# A nanobody against a ribbon-helix-helix protein: design review

The target is a ribbon-helix-helix domain-containing protein from Pseudomonadota. The site under review is a mostly helical surface, together with the short strand and tail at the C-terminus.

Target sequence: MCYVFAGQSPESYDFISRSVRLGGHSTSVRLEAKFWTIIDDIAEKQHMTTGQFLSLLYDEATELHGEVSNFASLLRCSCVMYLSQPADVINTAKHQLRVQAH

The binder is a 119-residue nanobody (VHH), which starts as: EVQLVESGGGLVQPGGSLRLSCAASGFIVVIIVMSWVRQAPGKGLEWVATIEQSLQEKDYVDSVKGRFTISRDNAKKSLYLQMNSLRAEDTAVYYCAKVDAEHVNLDSRGQGTLVTVSS

This is the structural model for those sequences.
């Protein structure tokens, strides 16, 4: 296991900064390249730009918690949550409730 | 505090259409799987449809396939159910719910919206 993780290309975890608008302000967000790949994929699948997705997530987090003290950390955790969802979440939901036919 | 508010129900004739809406707050909506469930009078809860946050995957209970369409607008924190070709057996209170890990979270659902299909 250690050899698989240590053998990753260094480019995959190089830091990349992007300028984004958050809460009406231009802000620099610095993340490892692999996280940007995941975030771009999430945004594309929701038919929005990465900037739109980040702004939406920031606004939701601010509305929920009042402020966001570490947006980069929120993004990394959100990526992990997105990737950790069961591959078969729809079938799980179906199985949980479909026996209520009678 | 999780808050889900369903609306758009009403009385319609068989073959009619309704569009249900769900306003979500109190969690990060854009990354969460959402479902519609329903409860007919005197019956238990039935799963109706689920849509992933990515919009790539959605599925429906067999009795509504081809008639119902689930959609979401993450910018508006809203979930929708377009119901066409309604039948008497679709009469129920409809709830939206979020999916926590492997389970539809029934404790967080709202009061629901009543759909009555009657001639």
């Amino acid at each position: 296991m250690c050899y698989v993780f240590a053998g990753q290309s260094p480019e995959s975890y190089d830091f990349i900064s992007r300028s984004v608008r958050l809460g009406g302000h231009s802000t620099s967000v610095r993340l490892e390249a692999k996280f940007w790949t995941i975030i771009d994929d999430i945004a594309e699948k929701q038919h929005m730009t990465t900037g739109q997705f980040l702004s939406l997530l920031y606004d939701e987090a601010t509305e929920l918690h009042g402020e966001v003290s570490n947006f980069a950390s929120l993004l990394r955790c959100s990526c992990v949550m997105y990737l950790s969802q069961p591959a078969d979440v729809i079938n799980t939901a179906k199985h949980q409730l479909r026996v209520q036919a009678h | 505090e999780v808050q889900l508010v369903e609306s758009g129900g009403g009385l319609v004739q068989p073959g009619g259409s309704l569009r249900l809406s769900c306003a979500a707050s109190g969690f990060i909506v854009v990354i969460i799987v959402m479902s519609w469930v329903r409860q007919a009078p005197g019956k238990g809860l039935e799963w109706v449809a689920t849509i992933e946050q990515s919009l790539q995957e959605k599925d429906y209970v067999d009795s509504v396939k081809g008639r119902f369409t689930i959609s979401r607008d993450n910018a508006k924190k809203s979930l929708y159910l377009q119901m066409n070709s309604l039948r008497a057996e679709d009469t129920a209170v409809y709830y939206c719910a979020k999916v926590d890990a492997e389970h539809v979270n029934l404790d967080s659902r709202g009061q629901g919206t009543l759909v009555t299909v009657s001639s």

All structures and binding outcomes here are computed, not measured. Numbering runs sequentially along each chain and follows no antibody scheme. A script chooses the edits, and each design is built on, and compared with, the running best. Residues belong to the binder unless marked as the target's.

## The CDR loops and the target's helices

The first design is Val33→Thr/Val99→Phe/His103→Thr, in CDR1 and CDR3. The starting nanobody has no reliable placement on the target, so the old residues have no assignable contacts. The way I see it, this is a large gain for predicted binding, and it becomes the running best. Thr33 hydrogen-bonds to target Gln85 through backbone and side chain and touches target Ile90, while Phe99 lies against target Gln85, Val89, Ile90 and Ala93. Thr103 has no lasting contact. A polar anchor beside an aromatic ring on a hydrophobic patch plausibly settles the complex, though no edit is isolated.

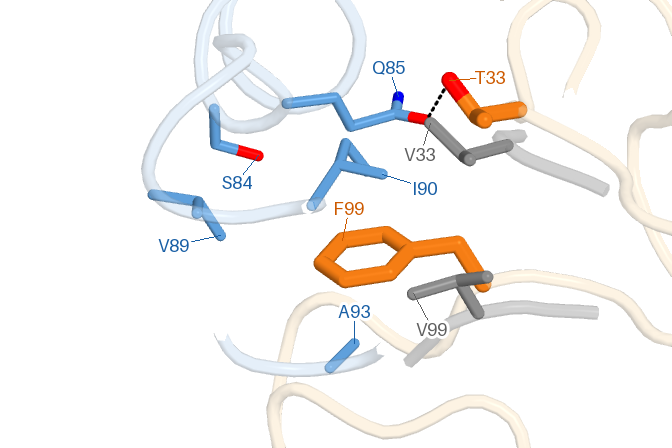
Val99→Phe and Val33→Thr near target Gln85, Val89, Ile90 and Ala93, with old side chains gray, new ones orange and target residues blue. In every panel, a dashed line is a polar contact in that particular model; the description keeps to bonds found in a majority of the models.

Next comes Gln53→Val/Leu55→Val/Leu106→Tyr. In CDR2, Gln53 hydrogen-bonds to target Gln46 and Tyr82, and Leu55 touches target Gln46; in CDR3, Leu106 rests on target Ala93, Lys94 and Leu97. Modelled against the target, the variant shows a loss in affinity. Val53 keeps those neighbours without the hydrogen bonds, Val55 bonds backbone to backbone with target Lys45, and Tyr106 loses target Lys94. Several small concessions may add up.

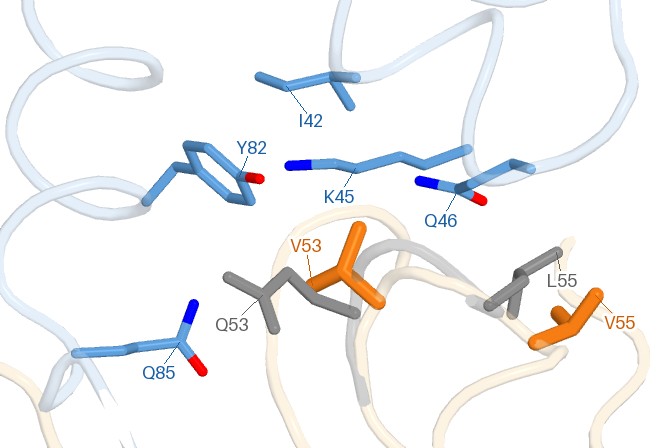
Gln53→Val and Leu55→Val beside target Lys45, Gln46 and Tyr82.

Ile28→Val/Ile31→Ala shortens two CDR1 side chains. Ile28 touches target Glu60 and Ala61, while Ile31 sits among target Phe53, Ser78 and Met81. The pair is worth a look, because it severely impairs predicted binding. The nanobody can no longer be placed reliably, perhaps because too little hydrophobic bulk remains to seat the loop.

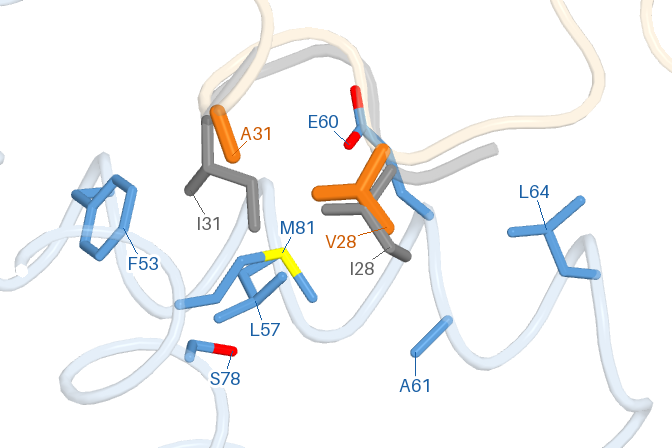
Ile31→Ala and Ile28→Val with target Phe53, Glu60, Ala61 and Met81.

Val29→Tyr/Gln53→Ile replaces Val29, whose backbone bonds to target Glu60, and the glutamine beside target Gln46 and Tyr82. These edits leave predicted binding about as it is, and the running best stands. Tyr29 keeps the backbone bond, while Ile53 touches only target Tyr82. Position 29 seems to work through its main chain, and the hydrogen bonds of Gln53 look dispensable.

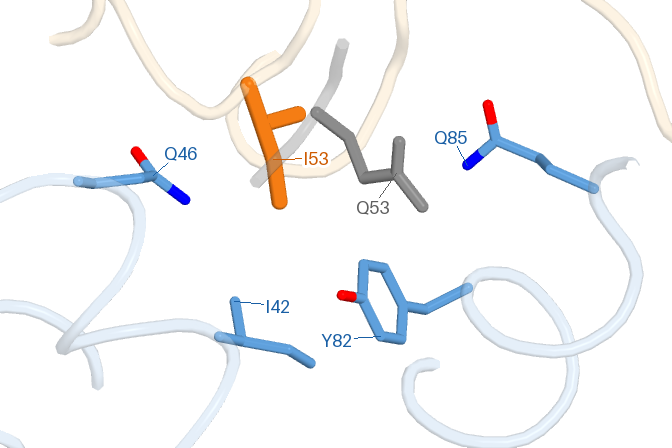
Gln53→Ile near target Gln46, Tyr82 and Gln85.

Thr50→Ala/Phe99→Ile/Leu106→Thr alters a CDR2 residue that grazes target Ile90 and Lys94, plus two CDR3 residues that share target Ala93. As I read the prediction, this is a large loss for binding. No dependable complex emerges. Removing both the ring and the leucine probably leaves the target's hydrophobic patch poorly covered, although Ala50 may contribute.

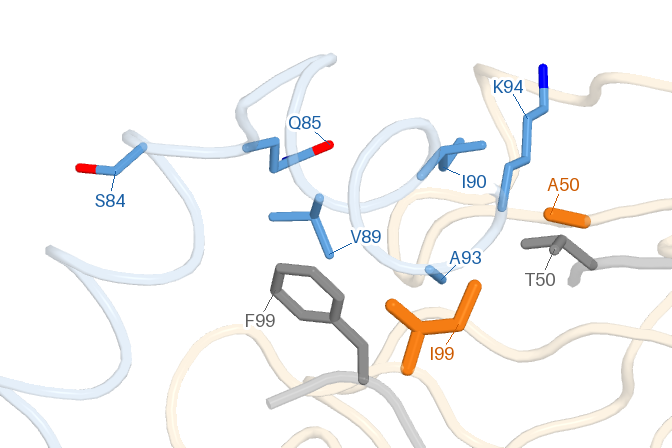
Phe99→Ile and Thr50→Ala with target Val89, Ile90, Ala93 and Lys94.

Ile28→Leu/Val30→Ile/Gln53→Pro revisits the contacts with target Ala61 and Tyr82, and enlarges Val30, which lies against target Phe53, Leu56 and Glu60. Set against the target, this variant shows essentially no change in computed affinity and is not kept. Leu28 and Ile30 both reach target Leu57, and Leu28 adds target Leu64. Pro53 still touches target Tyr82 but no longer hydrogen-bonds to it. The extra packing may be offset elsewhere, or simply matter little.

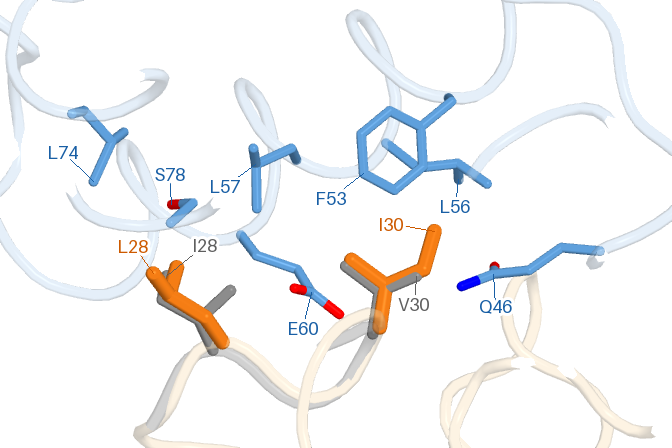
Val30→Ile and Ile28→Leu among target Phe53, Leu56, Leu57 and Glu60.

In Gln53→Leu/Asn105→Leu/Leu106→Tyr, the glutamine at target Tyr82 changes along with Asn105, which skims target Ala93 and Gln96, and Leu106, which rests on target Leu97. The combination merits attention, because it impairs modelled binding. The nanobody shifts: Leu105 meets target Gln96 and Arg98, and Tyr106 pairs with their backbone. Leu53 packs without hydrogen bonds. New contacts in a shifted complex apparently need not repay those given up, such as Thr33 on target Ile90.

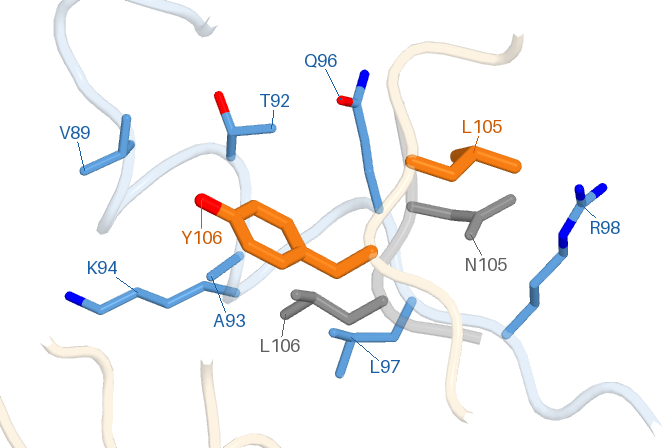
Leu106→Tyr and Asn105→Leu beside target Ala93, Gln96, Leu97 and Arg98.

## CDR1, CDR2 and the surface around target Phe53

Ile31→Leu/Ser54→Asn/Leu106→Asn changes the isoleucine against target Phe53, Ser78 and Met81, a serine that brushes target Lys45, and the leucine on target Ala93 and Leu97. In the binder, these edits weaken predicted binding. The complex rearranges, with Leu31 retaining only target Met81, Asn54 touching target Lys45, and the Asn106 backbone bonding to target Gln100. Thr33 loses its bonds to target Gln85. Altered branching at 31 and polarity at 106 are both plausible causes.

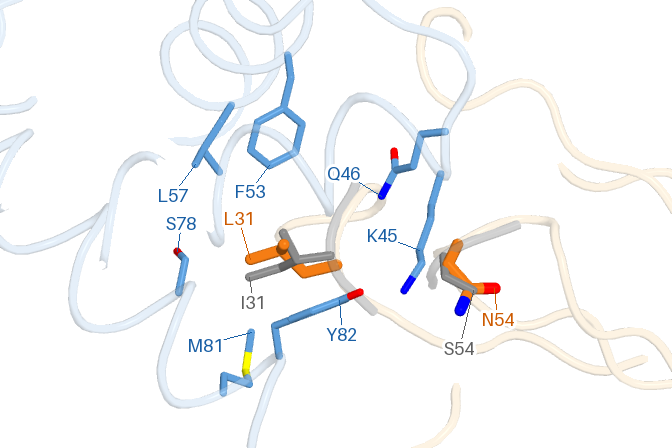
Ile31→Leu and Ser54→Asn with target Lys45, Phe53, Ser78 and Met81.

Ile31→His/Gln56→Glu edits the same isoleucine and a CDR2 glutamine that bonds to the backbone of target Lys45. To my eye, the result is a large loss for predicted binding. No trustworthy placement remains to inspect. A polar ring probably suits target Phe53 and Met81 poorly, but the new charge at 56 cannot be ruled out.

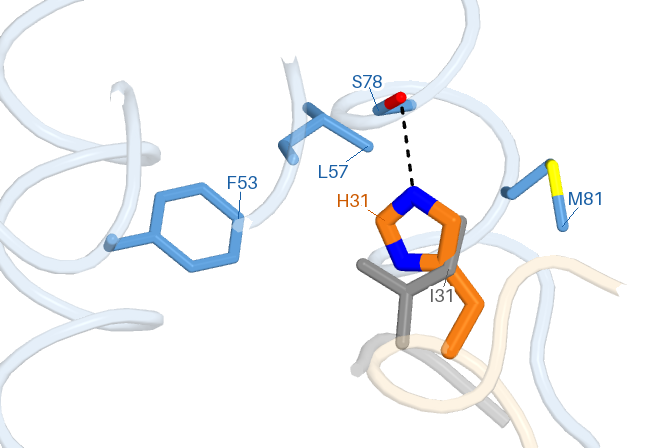
Ile31→His among target Phe53, Leu57, Ser78 and Met81.

Gly26→Pro/Leu55→Ile replaces a CDR1 glycine just within reach of target Leu64 and the leucine on target Gln46. Evaluated against the target, the variant shows a large loss in expected affinity. It has no settled position, so contacts cannot explain the result. Proline restricts the backbone and isoleucine branches close to it, so either might distort its loop.

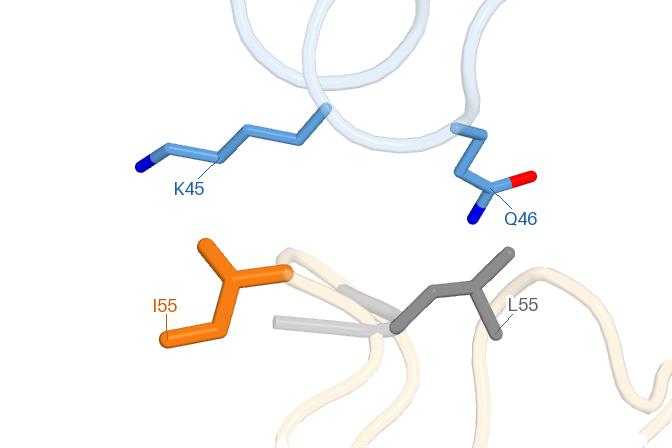
Leu55→Ile, overlaid on the earlier design's pose, beside target Lys45 and Gln46.

Ile28→Tyr/Gln53→Leu changes the isoleucine on target Glu60 and Ala61 and the glutamine bonded to target Gln46 and Tyr82. The pair is worth a look, because it improves predicted binding, and it becomes the running best. Tyr28 adds packing against target Leu57, Leu64 and Leu74 and hydrogen-bonds to target His65. Leu53 touches only target Tyr82. The ring's reach into a leucine-rich surface is an attractive explanation, though neither edit is tested alone.

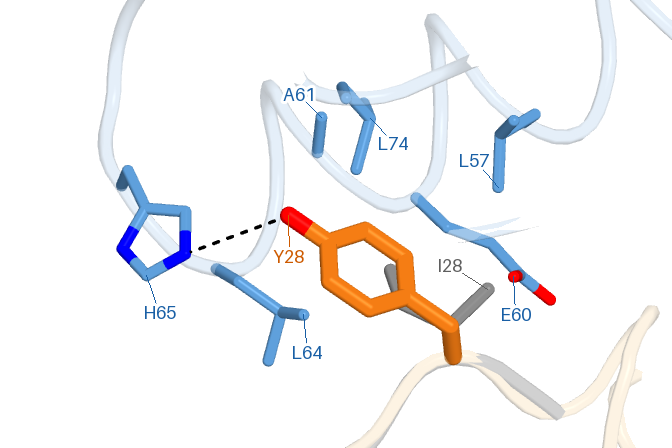
Ile28→Tyr with target Leu57, Leu64, His65 and Leu74.

Tyr28→Val/Val29→Leu/Ser54→Pro replaces that tyrosine, the valine bonded to target Glu60, and the serine at the fringe of target Lys45 and Tyr82. Together these edits sharply weaken modelled binding. The nanobody finds no convincing position. Both designs with Val28 end this way, which suggests that valine is too short, although both carry other edits.

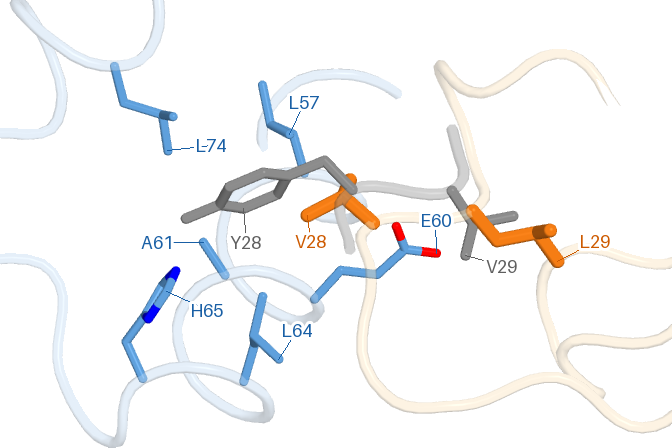
Tyr28→Val and Val29→Leu near target Leu57, Glu60, Leu64 and His65.

Phe27→Tyr/Glu52→Met alters a CDR1 ring that grazes target Leu64 and a CDR2 glutamate resting on target Ala87. The way I see it, this is a large loss for computed binding. Tyr27 stays peripheral and Met52 moves to target Val89, while Ile31 and Thr33 lose their backbone bonds to target Gln85. The cost may therefore be indirect, through a poorer seating of CDR1.

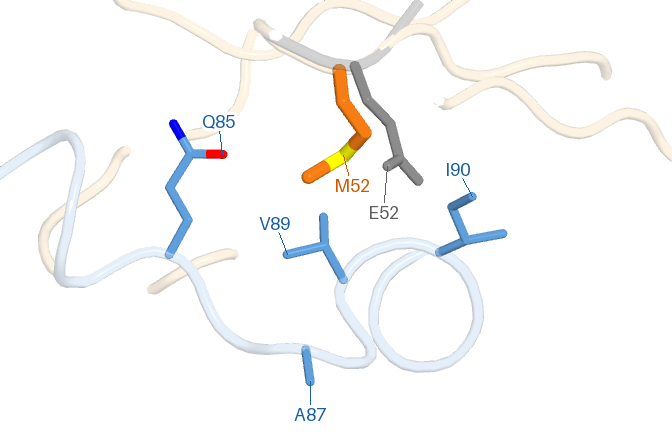
Glu52→Met beside target Gln85, Ala87, Val89 and Ile90.

Ile31→Leu/Asp107→Glu makes two conservative swaps, at the isoleucine against target Phe53 and at a CDR3 aspartate salt-bridged to target Arg98. Modelled against the target, the variant loses affinity. Leu31 keeps the old contacts and adds target Leu57, but Glu107 has no stable partner and Thr33 loses its bonds to target Gln85. Preserving charge may not be enough when a salt bridge depends on side-chain length.

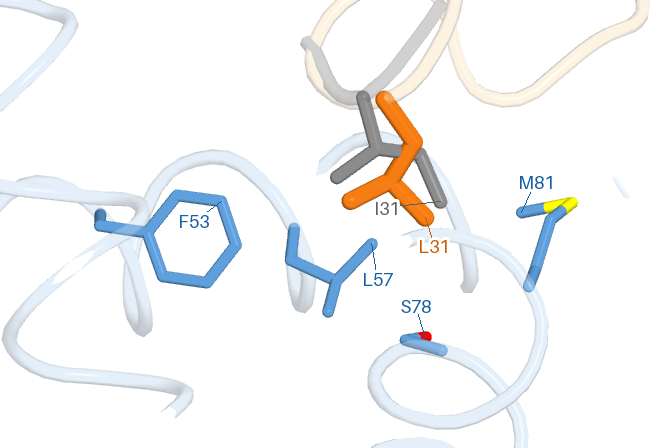
Ile31→Leu among target Phe53, Leu57, Ser78 and Met81.

In Val30→Ile/Ser54→Asp, the old valine lies on target Phe53, Leu57 and Glu60, and the serine only brushes target Lys45 and Tyr82. This design deserves a look, because it improves predicted binding, and both edits are carried forward. Ile30 adds target Met48 and Leu56, Asp54 settles against target Lys45, and framework Ala75 meets target Leu56. Fuller hydrophobic packing and an acid beside a lysine may both help. Ile30 also appears in an earlier neutral design, so it cannot simply take the credit.

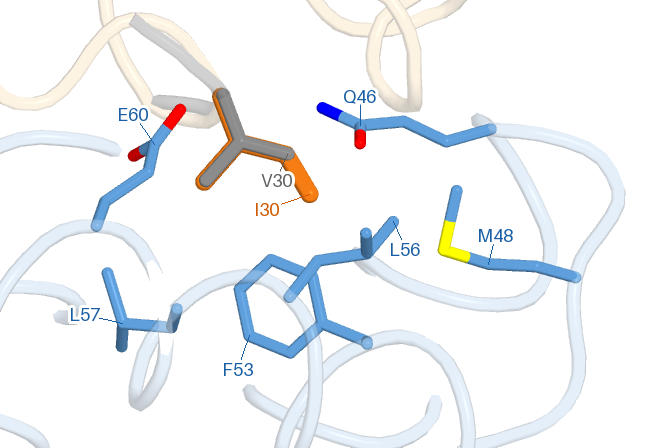
Val30→Ile with target Met48, Phe53, Leu56 and Leu57.

## CDR3 and the target's C-terminal stretch

Tyr28→Leu/Val104→Lys/Leu106→Tyr changes the tyrosine bonded to target His65, a CDR3 valine on target Val89, Thr92 and Ala93, and the leucine on target Ala93 and Leu97. These edits greatly weaken predicted binding. Leu28 gives up target His65 and Leu74, Lys104 loses the valine's packing, and the backbones of Lys104 and Tyr106 bond to target Gln96. Phe99 also loses target Val89. A charge on this largely nonpolar patch is one likely cost.

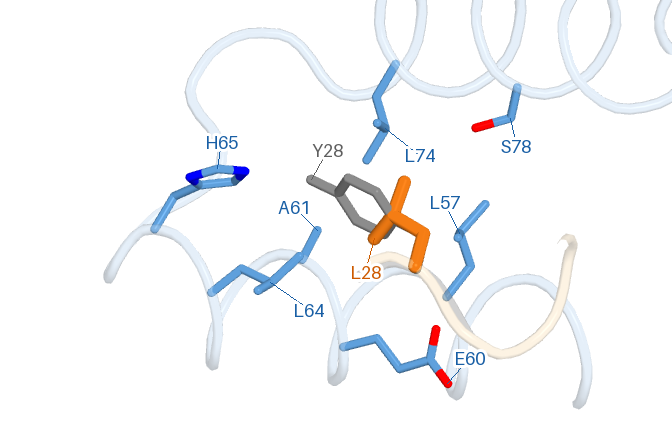
Tyr28→Leu near target Leu57, Leu64, His65 and Leu74.

Leu55→Val/Leu106→Tyr replaces one leucine contacting target Lys45 and Gln46 and another on target Ala93 and Leu97. I read this as a large loss for modelled binding. Val55 keeps the backbone bond to target Lys45 but packs against target His47, and Tyr106 retains the leucine's partners. Elsewhere, Ile30 loses target Met48 and Thr33 loses target Ile90. These modest changes do not readily explain the size of the drop.

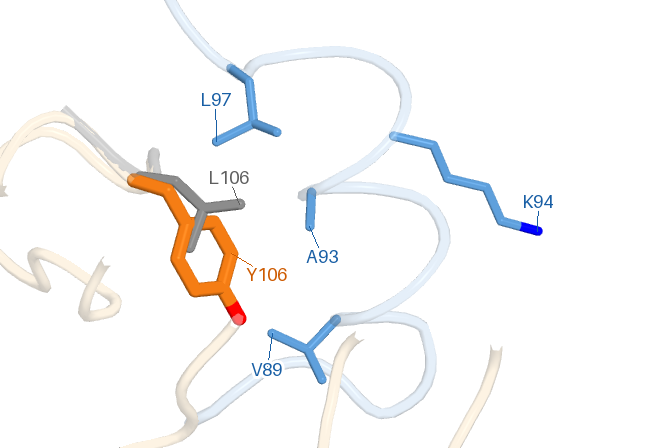
Leu106→Tyr beside target Val89, Ala93, Lys94 and Leu97.

Val104→Lys/Leu106→Tyr edits the two CDR3 residues on target Ala93 again, this time keeping Tyr28. Against the target, the variant shows a large loss in predicted affinity. The nanobody moves, with Lys104 touching only target Thr92, and Tyr106 bonding to the backbone of target Ala93 and reaching target Val99. This pair is thus damaging without any edit at 28, probably because charge, bulk or both disturb the fit of CDR3.

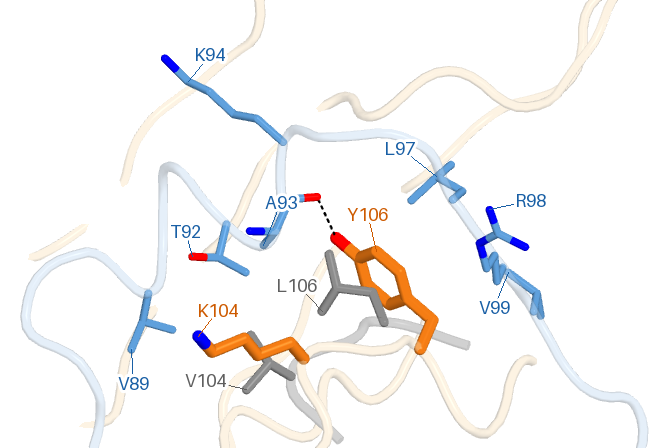
Leu106→Tyr and Val104→Lys with target Thr92, Ala93, Leu97 and Val99.

Tyr28→Leu/Glu57→Asn/Asn105→Val replaces the tyrosine at target His65, a CDR2 glutamate with no regular partner, and the asparagine skimming target Ala93 and Gln96. The set is worth a look, because it improves computed binding, and it becomes the running best. Leu28 keeps only target Leu57, Glu60 and Ala61, and Asn57 stays unengaged. Val105 lies against target Gln96, whose backbone now pairs with Leu106, while framework Leu45 and Trp47 gain target Val99 and Leu97, respectively. Valine favors extended backbones and may encourage this strand pairing, though its effect is not isolated.

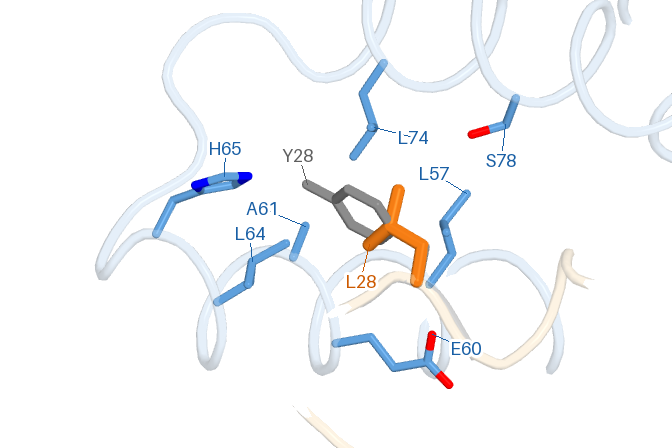
Tyr28→Leu with target Leu57, Glu60, Ala61 and His65.

## The interface as a whole

That last design is the overall best, predicted to bind far better than the start. It carries Ile28→Leu/Val30→Ile/Val33→Thr/Gln53→Leu/Ser54→Asp/Glu57→Asn/Val99→Phe/His103→Thr/Asn105→Val.

Final sequence: EVQLVESGGGLVQPGGSLRLSCAASGFLVIIITMSWVRQAPGKGLEWVATIELDLQNKDYVDSVKGRFTISRDNAKKSLYLQMNSLRAEDTAVYYCAKFDAETVVLDSRGQGTLVTVSS

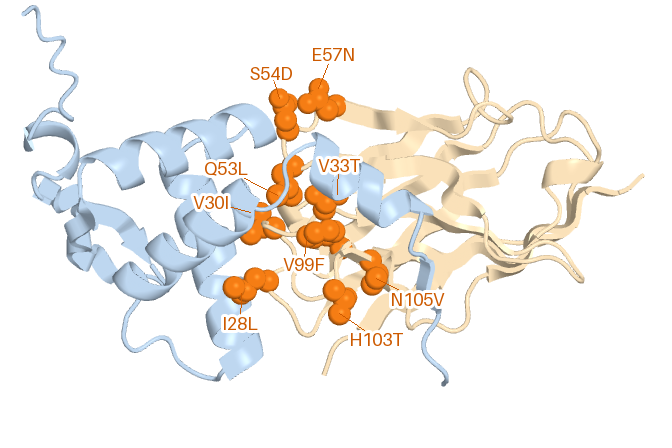
The whole final complex, with the target pale blue, the binder pale orange and side chains that differ from the start as orange spheres.

The predictions favor a hydrophobic CDR1 against the target's helices: leucine or tyrosine at 28, and isoleucines at 30 and 31 around target Phe53. Beside them, they favor Thr33 hydrogen-bonding to target Gln85 and an aromatic Phe99 over target Val89, Ile90 and Ala93. In CDR2, position 53 tolerates several side chains, while Asp54 and Leu55 suit target Lys45 and Gln46.

Further along CDR3, they favor aliphatic side chains at 104 to 106, backbone pairing with target Gln96, Arg98 and Gln100, and the short Asp107 for a salt bridge to target Arg98. Framework Val37, Leu45 and Trp47 complete the cover of target Leu97.

The predictions argue against valine at 28, replacing Ile31 or Leu55, shrinking Phe99, lysine at 104, and tyrosine or small polar residues at 106. Designs with proline at 26 or 54, methionine at 52 or glutamate at 107 also fare poorly. All of these warnings come from combined edits, and the most often repeated is to keep Leu106: every design that replaces it is predicted to bind less well.